# Designing a minibinder against an archease domain

The binder covers a surface where a helix of the target lies beside a strand and its adjoining loops, presenting aromatic rings, charged side chains and accessible backbone. The target is an archease domain-containing protein from Planctomycetota, and the binder is a helical chain of 75 residues.

Target sequence: MYEIFDHTADLGLRMRAASLNELFADAGRALFSVIVANPESVEAIQEFDFEIEGSRRDDLLFDWLAELLYTFDTRRVLFCEFDVQVQVTGVKATARGEPIDQDRHQLDMEVKAITYHGLKVERDGDGWLAEVIVDL

Starting binder: SLEEEARRVYEELYELQREKSEILDRIEEVVERMRRGNTPEDRREYRRLLEEAAALKERIDAVYAEFRRIVEELQ

Modelled complex:
Amino acid sequence: MYEIFDHTADLGLRMRAASLNELFADAGRALFSVIVANPESVEAIQEFDFEIEGSRRDDLLFDWLAELLYTFDTRRVLFCEFDVQVQVTGVKATARGEPIDQDRHQLDMEVKAITYHGLKVERDGDGWLAEVIVDL
Amino acid sequence: SLEEEARRVYEELYELQREKSEILDRIEEVVERMRRGNTPEDRREYRRLLEEAAALKERIDAVYAEFRRIVEELQ
Repeated sequence: MYEIFDHTADLGLRMRAASLNELFADAGRALFSVIVANPESVEAIQEFDFEIEGSRRDDLLFDWLAELLYTFDTRRVLFCEFDVQVQVTGVKATARGEPIDQDRHQLDMEVKAITYHGLKVERDGDGWLAEVIVDL
Repeated sequence: SLEEEARRVYEELYELQREKSEILDRIEEVVERMRRGNTPEDRREYRRLLEEAAALKERIDAVYAEFRRIVEELQ
């Protein structure tokens, strides 16, 4: 007996927005809504700047989320606000949040990685659609 | 430094994730072919890709565990 692996351990994020800037900001919020059970408890006290080079929108989205995840893992900071500028040559962004507070913040899922499976950024009418699967 | 090692291991993780995505794409293609005409060649390829995916999953889990260990030492 065998089974092709399509189980609940992986999770899909889907974002729709009027602009790429909003789309990437929503993606950051979606990622942290998976990481934190009570995302409203995170306060925007500290800020971190991100610069990502690249020309393909899907690669830029991937790298944006991967850098956010890396920063969360290595600095123990939860993010709740995102100001993103998607440009032809890359992404410039600021993420705001605070250090993990074990009394106020309830961590939910452990995200192991952003994945390339099903990764897309495409126009959807006058706006944008993005989908990314994260490995749990 | 631990920070340099964390970045290196993180980059290795994403190289493996890219490999995994490619294998998953190949699996989808073989499955689609098998639905149209199930040949012994396609069945062998399917089994081979499943074995590769399983081996890659183990490597990804091991690299992620090393990343977690390094991150804990950074604290």

Binder helix 1 runs from target Tyr70 past Ala113 and Ile114 to His117, while helix 2 meets target Asp73, Thr74, Glu110 and Lys112. Structures and outcomes are computed, not measured: every effect reflects how a prediction model scores the interface. Each trial mutates the parent, meaning the best binder so far, which is replaced only when a variant outscores it.

## Trial 1

The variant has tyrosine in place of Glu3, isoleucine in place of Tyr10, aspartate in place of Tyr14 and tryptophan in place of Tyr46. Predicted binding is greatly reduced, and no reliable complex emerges.

In the parent, binder Tyr14 nestles among target Phe62, Ala66, Ala113 and Ile114 and hydrogen-bonds to the Ile114 backbone. A charged aspartate probably suits this nonpolar patch poorly, though the other mutations may contribute.

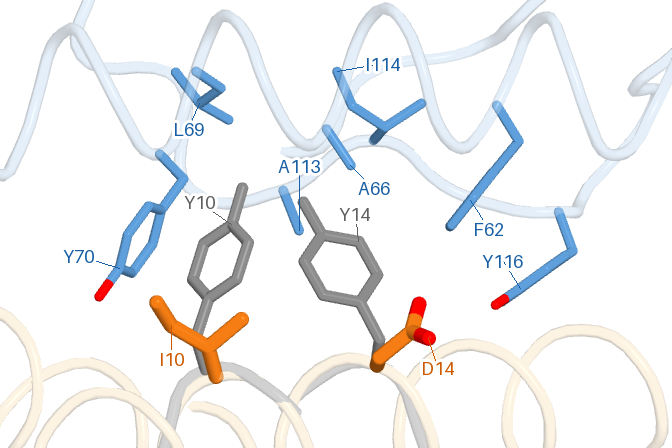
Aspartate in place of Tyr14 and isoleucine in place of Tyr10, overlaid on the parent's pose, with old side chains gray, new ones orange and target residues, including Phe62, Tyr70 and Ile114, blue. Throughout, dashed lines are the polar contacts of just the one model drawn; the discussion ignores those that don't recur across predictions.

## Trial 2

With lysine in place of Glu3, histidine in place of Gln17, glutamate in place of Tyr64 and leucine in place of Val71, the design is predicted to bind worse.

Binder His17 touches target Asp135 without the hydrogen bond that glutamine makes. Binder Glu64 gives up tyrosine's contact with target Glu110 and brings a negative charge near Asp135, so repulsion is one plausible cost.

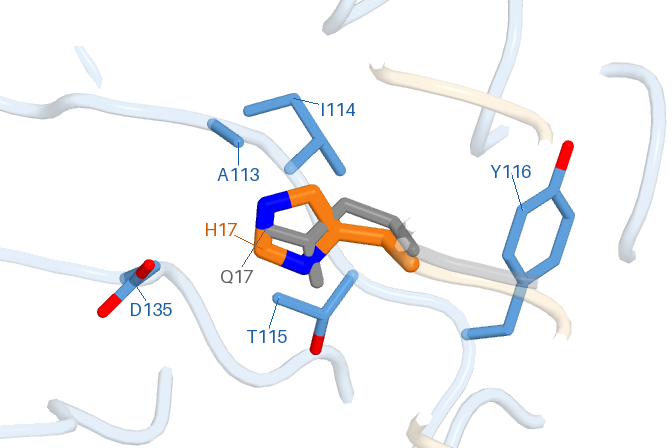
Histidine in place of Gln17, beside target Ala113, Thr115 and Asp135.

## Trial 3

This trial puts aspartate in place of Glu28 and phenylalanine in place of Tyr64. Predicted binding is weaker.

Binder Asp28 gains a hydrogen bond to target His117. Binder Phe64 still rests against target Glu110 and Lys112 but lacks the hydroxyl that bonds to Glu110. Further along helix 2, some contacts with target Asp73 and Thr74 disappear. These losses may outweigh the new bond.

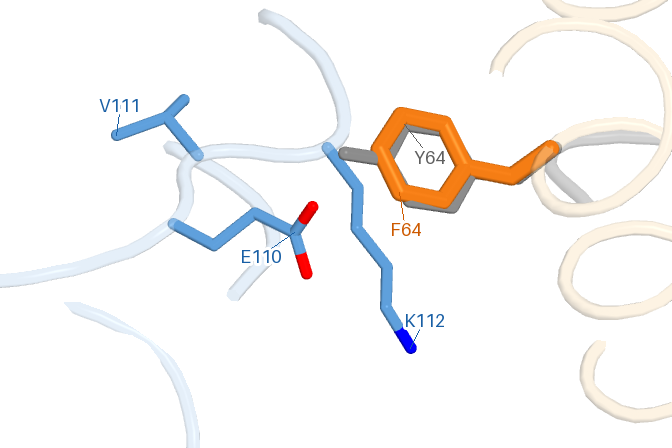
Phenylalanine in place of Tyr64, with target Glu110, Val111 and Lys112.

## Trial 4

The mutations are aspartate in place of Glu3, arginine in place of Leu24, proline in place of Phe67 and methionine in place of Leu74. The variant is far inferior by the score, and its placement is uncertain.

The parent's Phe67 lies against target Tyr70, Asp73 and Thr74. Proline removes that aromatic ring and tends to break helices, making it the leading suspect.

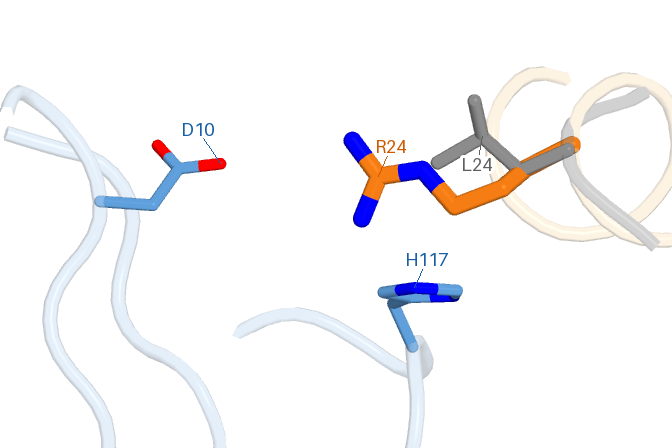
Arginine in place of Leu24, overlaid on the parent's pose near target Asp10 and His117.

## Trial 5

Helix 2 receives glutamate in place of Tyr46, arginine in place of Lys57, glutamine in place of Tyr64 and leucine in place of Phe67. Predicted binding is much weaker.

Binder Gln64 still meets target Lys112 but no longer Glu110, and binder Leu67 keeps none of phenylalanine's contacts. Salt bridges to target Lys112 and Asp73 also go. Helix 2 may need broad aromatic rings to sit against this surface.

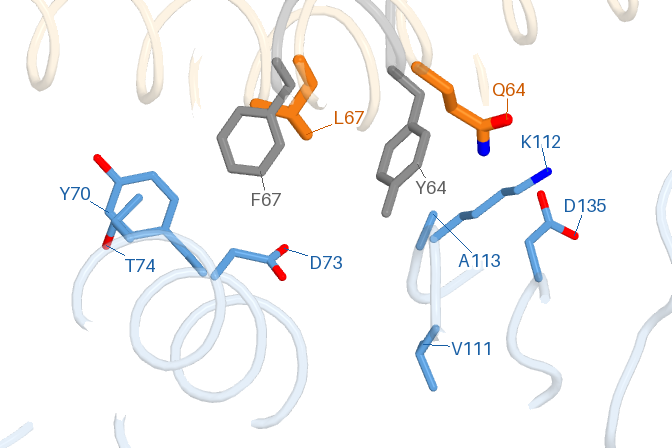
Glutamine in place of Tyr64 and leucine in place of Phe67, with target Tyr70, Asp73, Thr74 and Lys112.

## Trial 6

The variant has asparagine in place of Tyr10, threonine in place of Asp25, phenylalanine in place of Tyr64 and tyrosine in place of Phe67. Predicted binding is improved, and all four mutations pass into the new parent.

Binder Tyr67 keeps a ring against target Tyr70 and adds a hydrogen bond to Asp73, which loses its salt bridge with binder Arg68. Binder Asn10 still touches target Tyr70, without tyrosine's bonds to the backbone. Binder Tyr46 and Leu50 gain contacts with target Glu3 and Phe5, respectively. The hydroxyl of binder Tyr67 may help, but no mutation is isolated, and binder Phe64 also appears in the lower-scoring variant of trial 3.

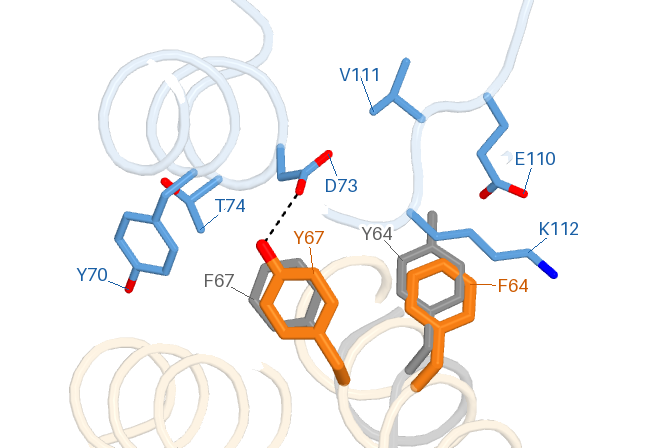
Tyrosine in place of Phe67 and phenylalanine in place of Tyr64, with target Tyr70, Asp73, Glu110 and Lys112.

## Trial 7

With valine in place of Arg7, aspartate in place of Asn10, serine in place of Tyr14 and lysine in place of Arg35, the design is predicted to bind far worse. It has no dependable pose.

Valine cannot reproduce the salt bridge from binder Arg7 to target Glu67, and serine is probably too small to cover the patch around target Phe62. Either loss could unseat helix 1.

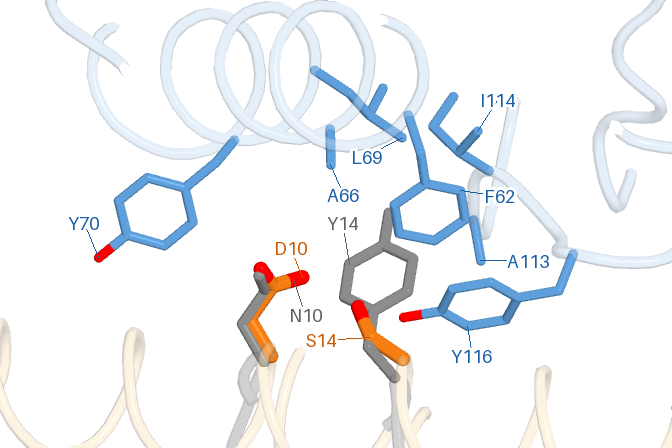
Serine in place of Tyr14 and aspartate in place of Asn10, overlaid on the parent's pose by target Phe62, Ala66, Tyr70 and Ile114.

## Trial 8

This trial puts lysine in place of Leu13 and glutamine in place of Leu50. Predicted binding is stronger, and the variant becomes the parent.

Where leucine only grazes the target strand, binder Lys13 lies along target Ala113 and hydrogen-bonds to the backbone of target Lys112. Binder Gln50 lets go of target Phe5, and binder Tyr46 of target Glu3. Lysine's long reach and polar tip seem the likelier source of the gain, though the mutations are not tested separately.

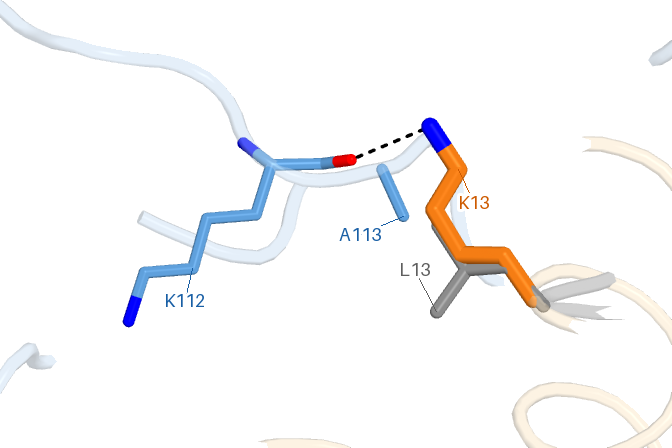
Lysine in place of Leu13, beside target Lys112 and Ala113.

## Trial 9

The mutations are histidine in place of Arg7, valine in place of Tyr14, asparagine in place of Phe64 and lysine in place of Val71. Predicted binding is sharply reduced, and the model cannot place the binder with confidence.

Valine is nonpolar but has neither the reach of binder Tyr14 nor its hydroxyl. With both helices losing an aromatic contact, the damage may well be shared.

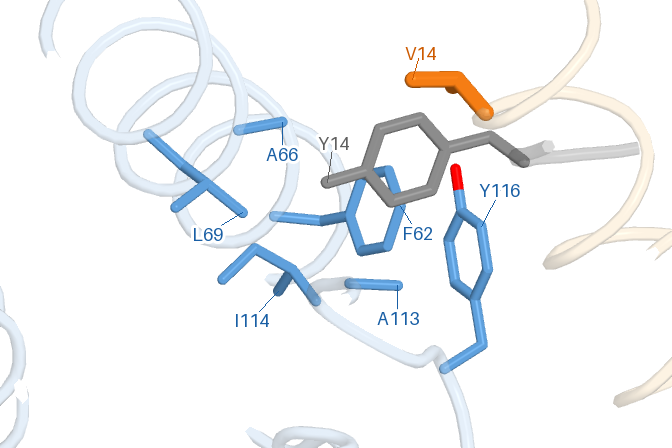
Valine in place of Tyr14, with target Phe62, Ala66, Ala113 and Ile114.

## Trial 10

Here the binder carries glutamate in place of Lys13, tyrosine in place of Ser21, methionine in place of Glu28 and leucine in place of Val71. It is far inferior by the score.

Binder Glu13 loses the bond to the target Lys112 backbone, as might be expected when an acceptor replaces a donor. The parent's Ser21 and Glu28 both hydrogen-bond to target His117, and neither replacement does. A new salt bridge from binder Glu3 to target Arg75 apparently cannot compensate.

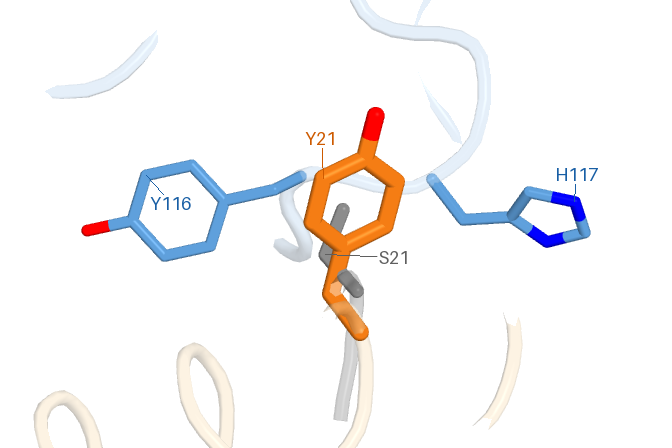
Tyrosine in place of Ser21, next to target Tyr116 and His117.

## Trial 11

With leucine in place of Glu28 and alanine in place of Arg68, predicted binding is reduced.

Each mutation removes a polar link: the first a hydrogen bond to target His117, the second a salt bridge to target Glu110. Helix 1 also loses some contact with target Ala113 and Tyr116. Nonpolar side chains cannot replace those links, but which loss matters more is unresolved.

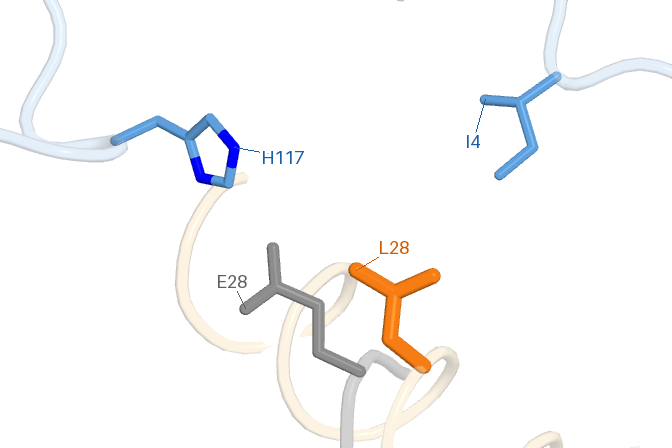
Leucine in place of Glu28, with target Ile4 and His117.

## Trial 12

Helix 1 receives isoleucine in place of Ala6 and phenylalanine in place of Tyr14. The variant is predicted to bind much worse.

Binder Phe14 keeps tyrosine's nonpolar contacts but loses the hydrogen bond to the target Ile114 backbone, which suggests that the hydroxyl matters. However, binder Ile6 now leans on target Tyr70, while binder Arg7 loses its bond to that residue and binder Tyr67 its contact. Crowding there is another possible cause.

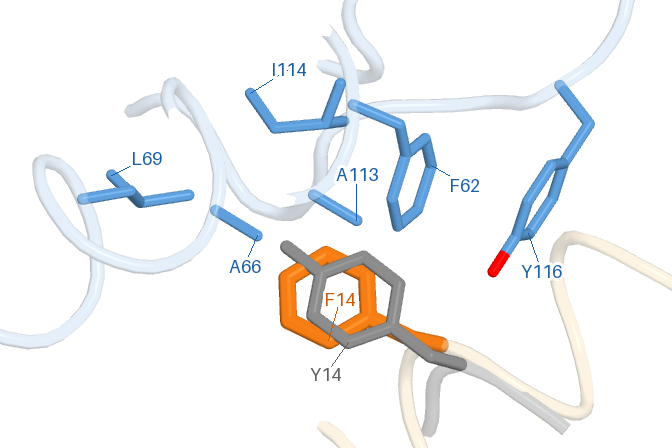
Phenylalanine in place of Tyr14, among target Phe62, Ala66, Ala113 and Ile114.

## Trial 13

This trial puts alanine in place of Ser21 and lysine in place of Leu24. Predicted binding is weaker.

Binder Ala21 stays against target Tyr116 and His117 but drops serine's bond to the His117 backbone. Binder Lys24 and Lys20 gain salt bridges to target Asp10 and Asp135, respectively. The contacts do not clearly explain the decline, although exposed salt bridges often contribute little.

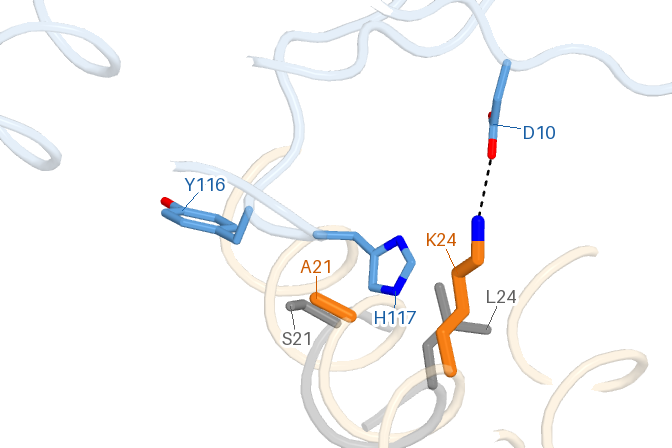
Alanine in place of Ser21 and lysine in place of Leu24, with target Asp10, Tyr116 and His117.

## Trial 14

The variant has leucine in place of Asn10, tryptophan in place of Phe64, glutamine in place of Leu74 and asparagine in place of Gln75. Predicted binding is greatly reduced, leaving no trustworthy complex to inspect.

In the parent, binder Leu74 touches target Thr74, and binder Gln75 bonds to the backbone of target Asp73. A more polar side chain at the first site and a shorter one at the second could loosen the binder's end, but this is conjecture.

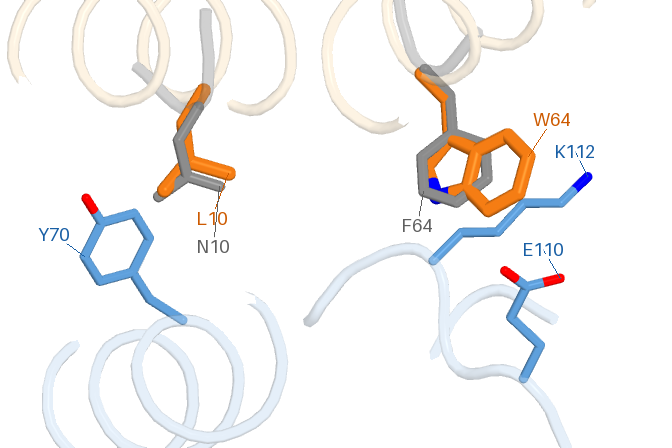
Tryptophan in place of Phe64 and leucine in place of Asn10, with target Tyr70, Glu110 and Lys112.

## Trial 15

With tryptophan in place of Phe64 and arginine in place of Val71, predicted binding is essentially unchanged, and the parent stays.

Binder Trp64 rests on target Glu110 and Lys112, as phenylalanine does. Binder Arg71 trades contact with target Thr74 for salt bridges to Asp73 and Glu110. The larger ring appears tolerable here, so it is unlikely to explain trial 14 by itself.

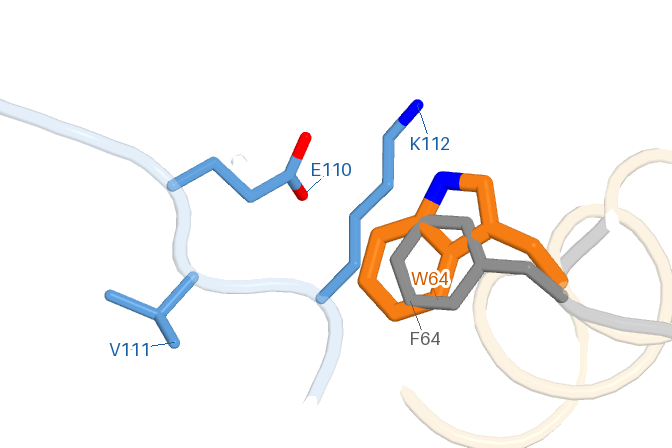
Tryptophan in place of Phe64, beside target Glu110, Val111 and Lys112.

## Trial 16

The mutations are lysine in place of Gln17, glutamate in place of Arg18, glutamine in place of Leu24 and asparagine in place of Thr25. By the score, the variant is far inferior.

Binder Lys17 forms a salt bridge with target Asp135 but gives up glutamine's fit against Ala113 and Tyr116. Binder positions 24 and 28 both lose hold of target His117. A close fit along this loop seems worth more than an added charge pair.

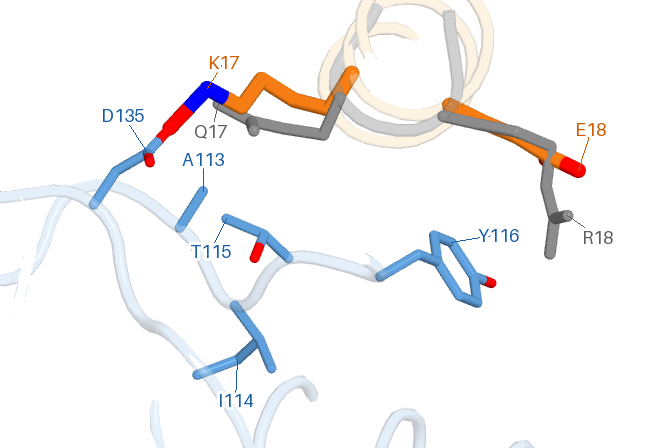
Lysine in place of Gln17 and glutamate in place of Arg18, with target Ala113, Tyr116 and Asp135.

## Trial 17

Here the binder carries lysine in place of Arg7, histidine in place of both Gln17 and Arg18, and leucine in place of Phe64. Predicted binding is much weaker.

Despite its positive charge, binder Lys7 loses the salt bridge to target Glu67. Binder His17 bonds to target Asp135 but misses Tyr116, and binder Leu64 no longer reaches target Glu110. Several modest losses may add up.

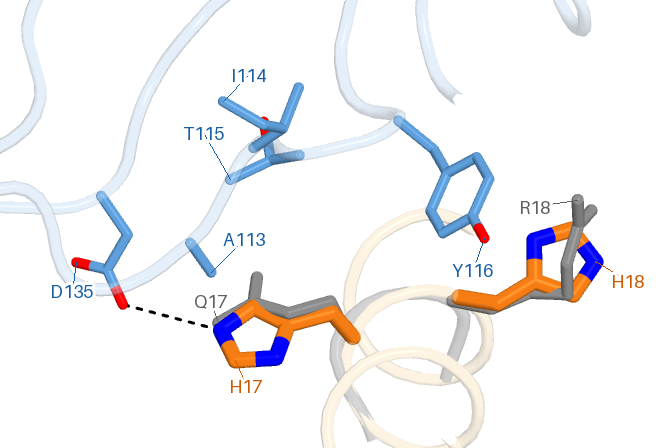
Histidine in place of both Gln17 and Arg18, near target Ala113, Tyr116 and Asp135.

## Trial 18

With isoleucine in place of Ala6 and arginine in place of Tyr14, the design is predicted to bind worse.

Binder Arg14 touches target Phe62 and Ala66 and pairs with Glu67, but leaves Ala113 and Ile114. Binder Arg7 loses its links to target Glu67 and Tyr70, perhaps through competition. Trial 12 shares binder Ile6 and falls further, so in that setting arginine is the less costly substitute, possibly because of its salt bridge.

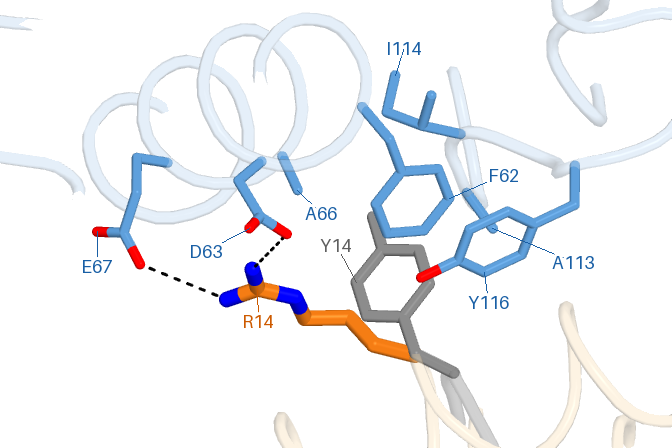
Arginine in place of Tyr14, with target Phe62, Ala66, Glu67 and Ile114.

## The resulting design

The best design overall comes from trial 8. It has a confidently modelled interface and is predicted to bind better than the start. It carries asparagine in place of Tyr10, lysine in place of Leu13, threonine in place of Asp25, glutamine in place of Leu50, phenylalanine in place of Tyr64 and tyrosine in place of Phe67.

Final binder: SLEEEARRVNEEKYELQREKSEILTRIEEVVERMRRGNTPEDRREYRRLQEEAAALKERIDAVFAEYRRIVEELQ

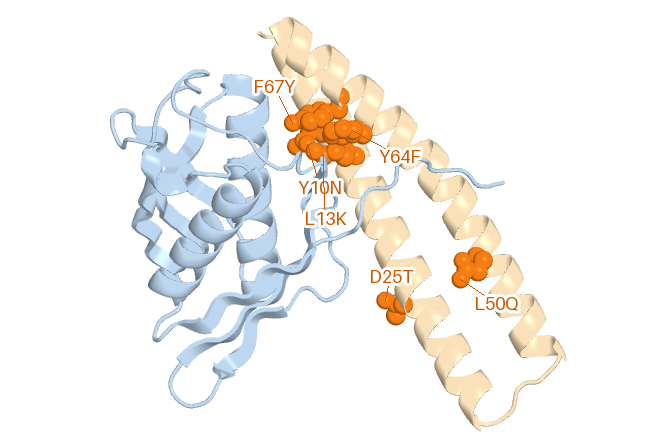
The whole final complex, with the target pale blue, the binder pale orange and side chains that differ from the start as orange spheres.

## What this target wants from a binder

Every trial combines mutations, so preferences at single positions are inferences. On binder helix 1, the predictions favor side chains that combine a close fit with a polar bond. Binder Tyr14 covers the nonpolar patch around target Phe62 and bonds to the Ile114 backbone, and every variant that replaces it scores lower. The favored set also includes binder Arg7 for target Glu67 and Tyr70, binder Lys13 for the target Lys112 backbone, and binder Gln17 for target Tyr116 and Asp135. Around target His117, it has a small hydrogen-bonding residue at binder position 21, leucine at 24 and glutamate at 28.

On helix 2, the predictions favor an aromatic ring at binder position 64 against target Glu110 and Lys112, and another at 67 against target Tyr70, where tyrosine can also bond to Asp73. Binder Arg68 supplies a countercharge for target Glu110.

The predictions argue against small or acidic residues at binder position 14, nonaromatic residues at 64 or 67, proline within helix 2, and trading close contacts or backbone hydrogen bonds for extra salt bridges.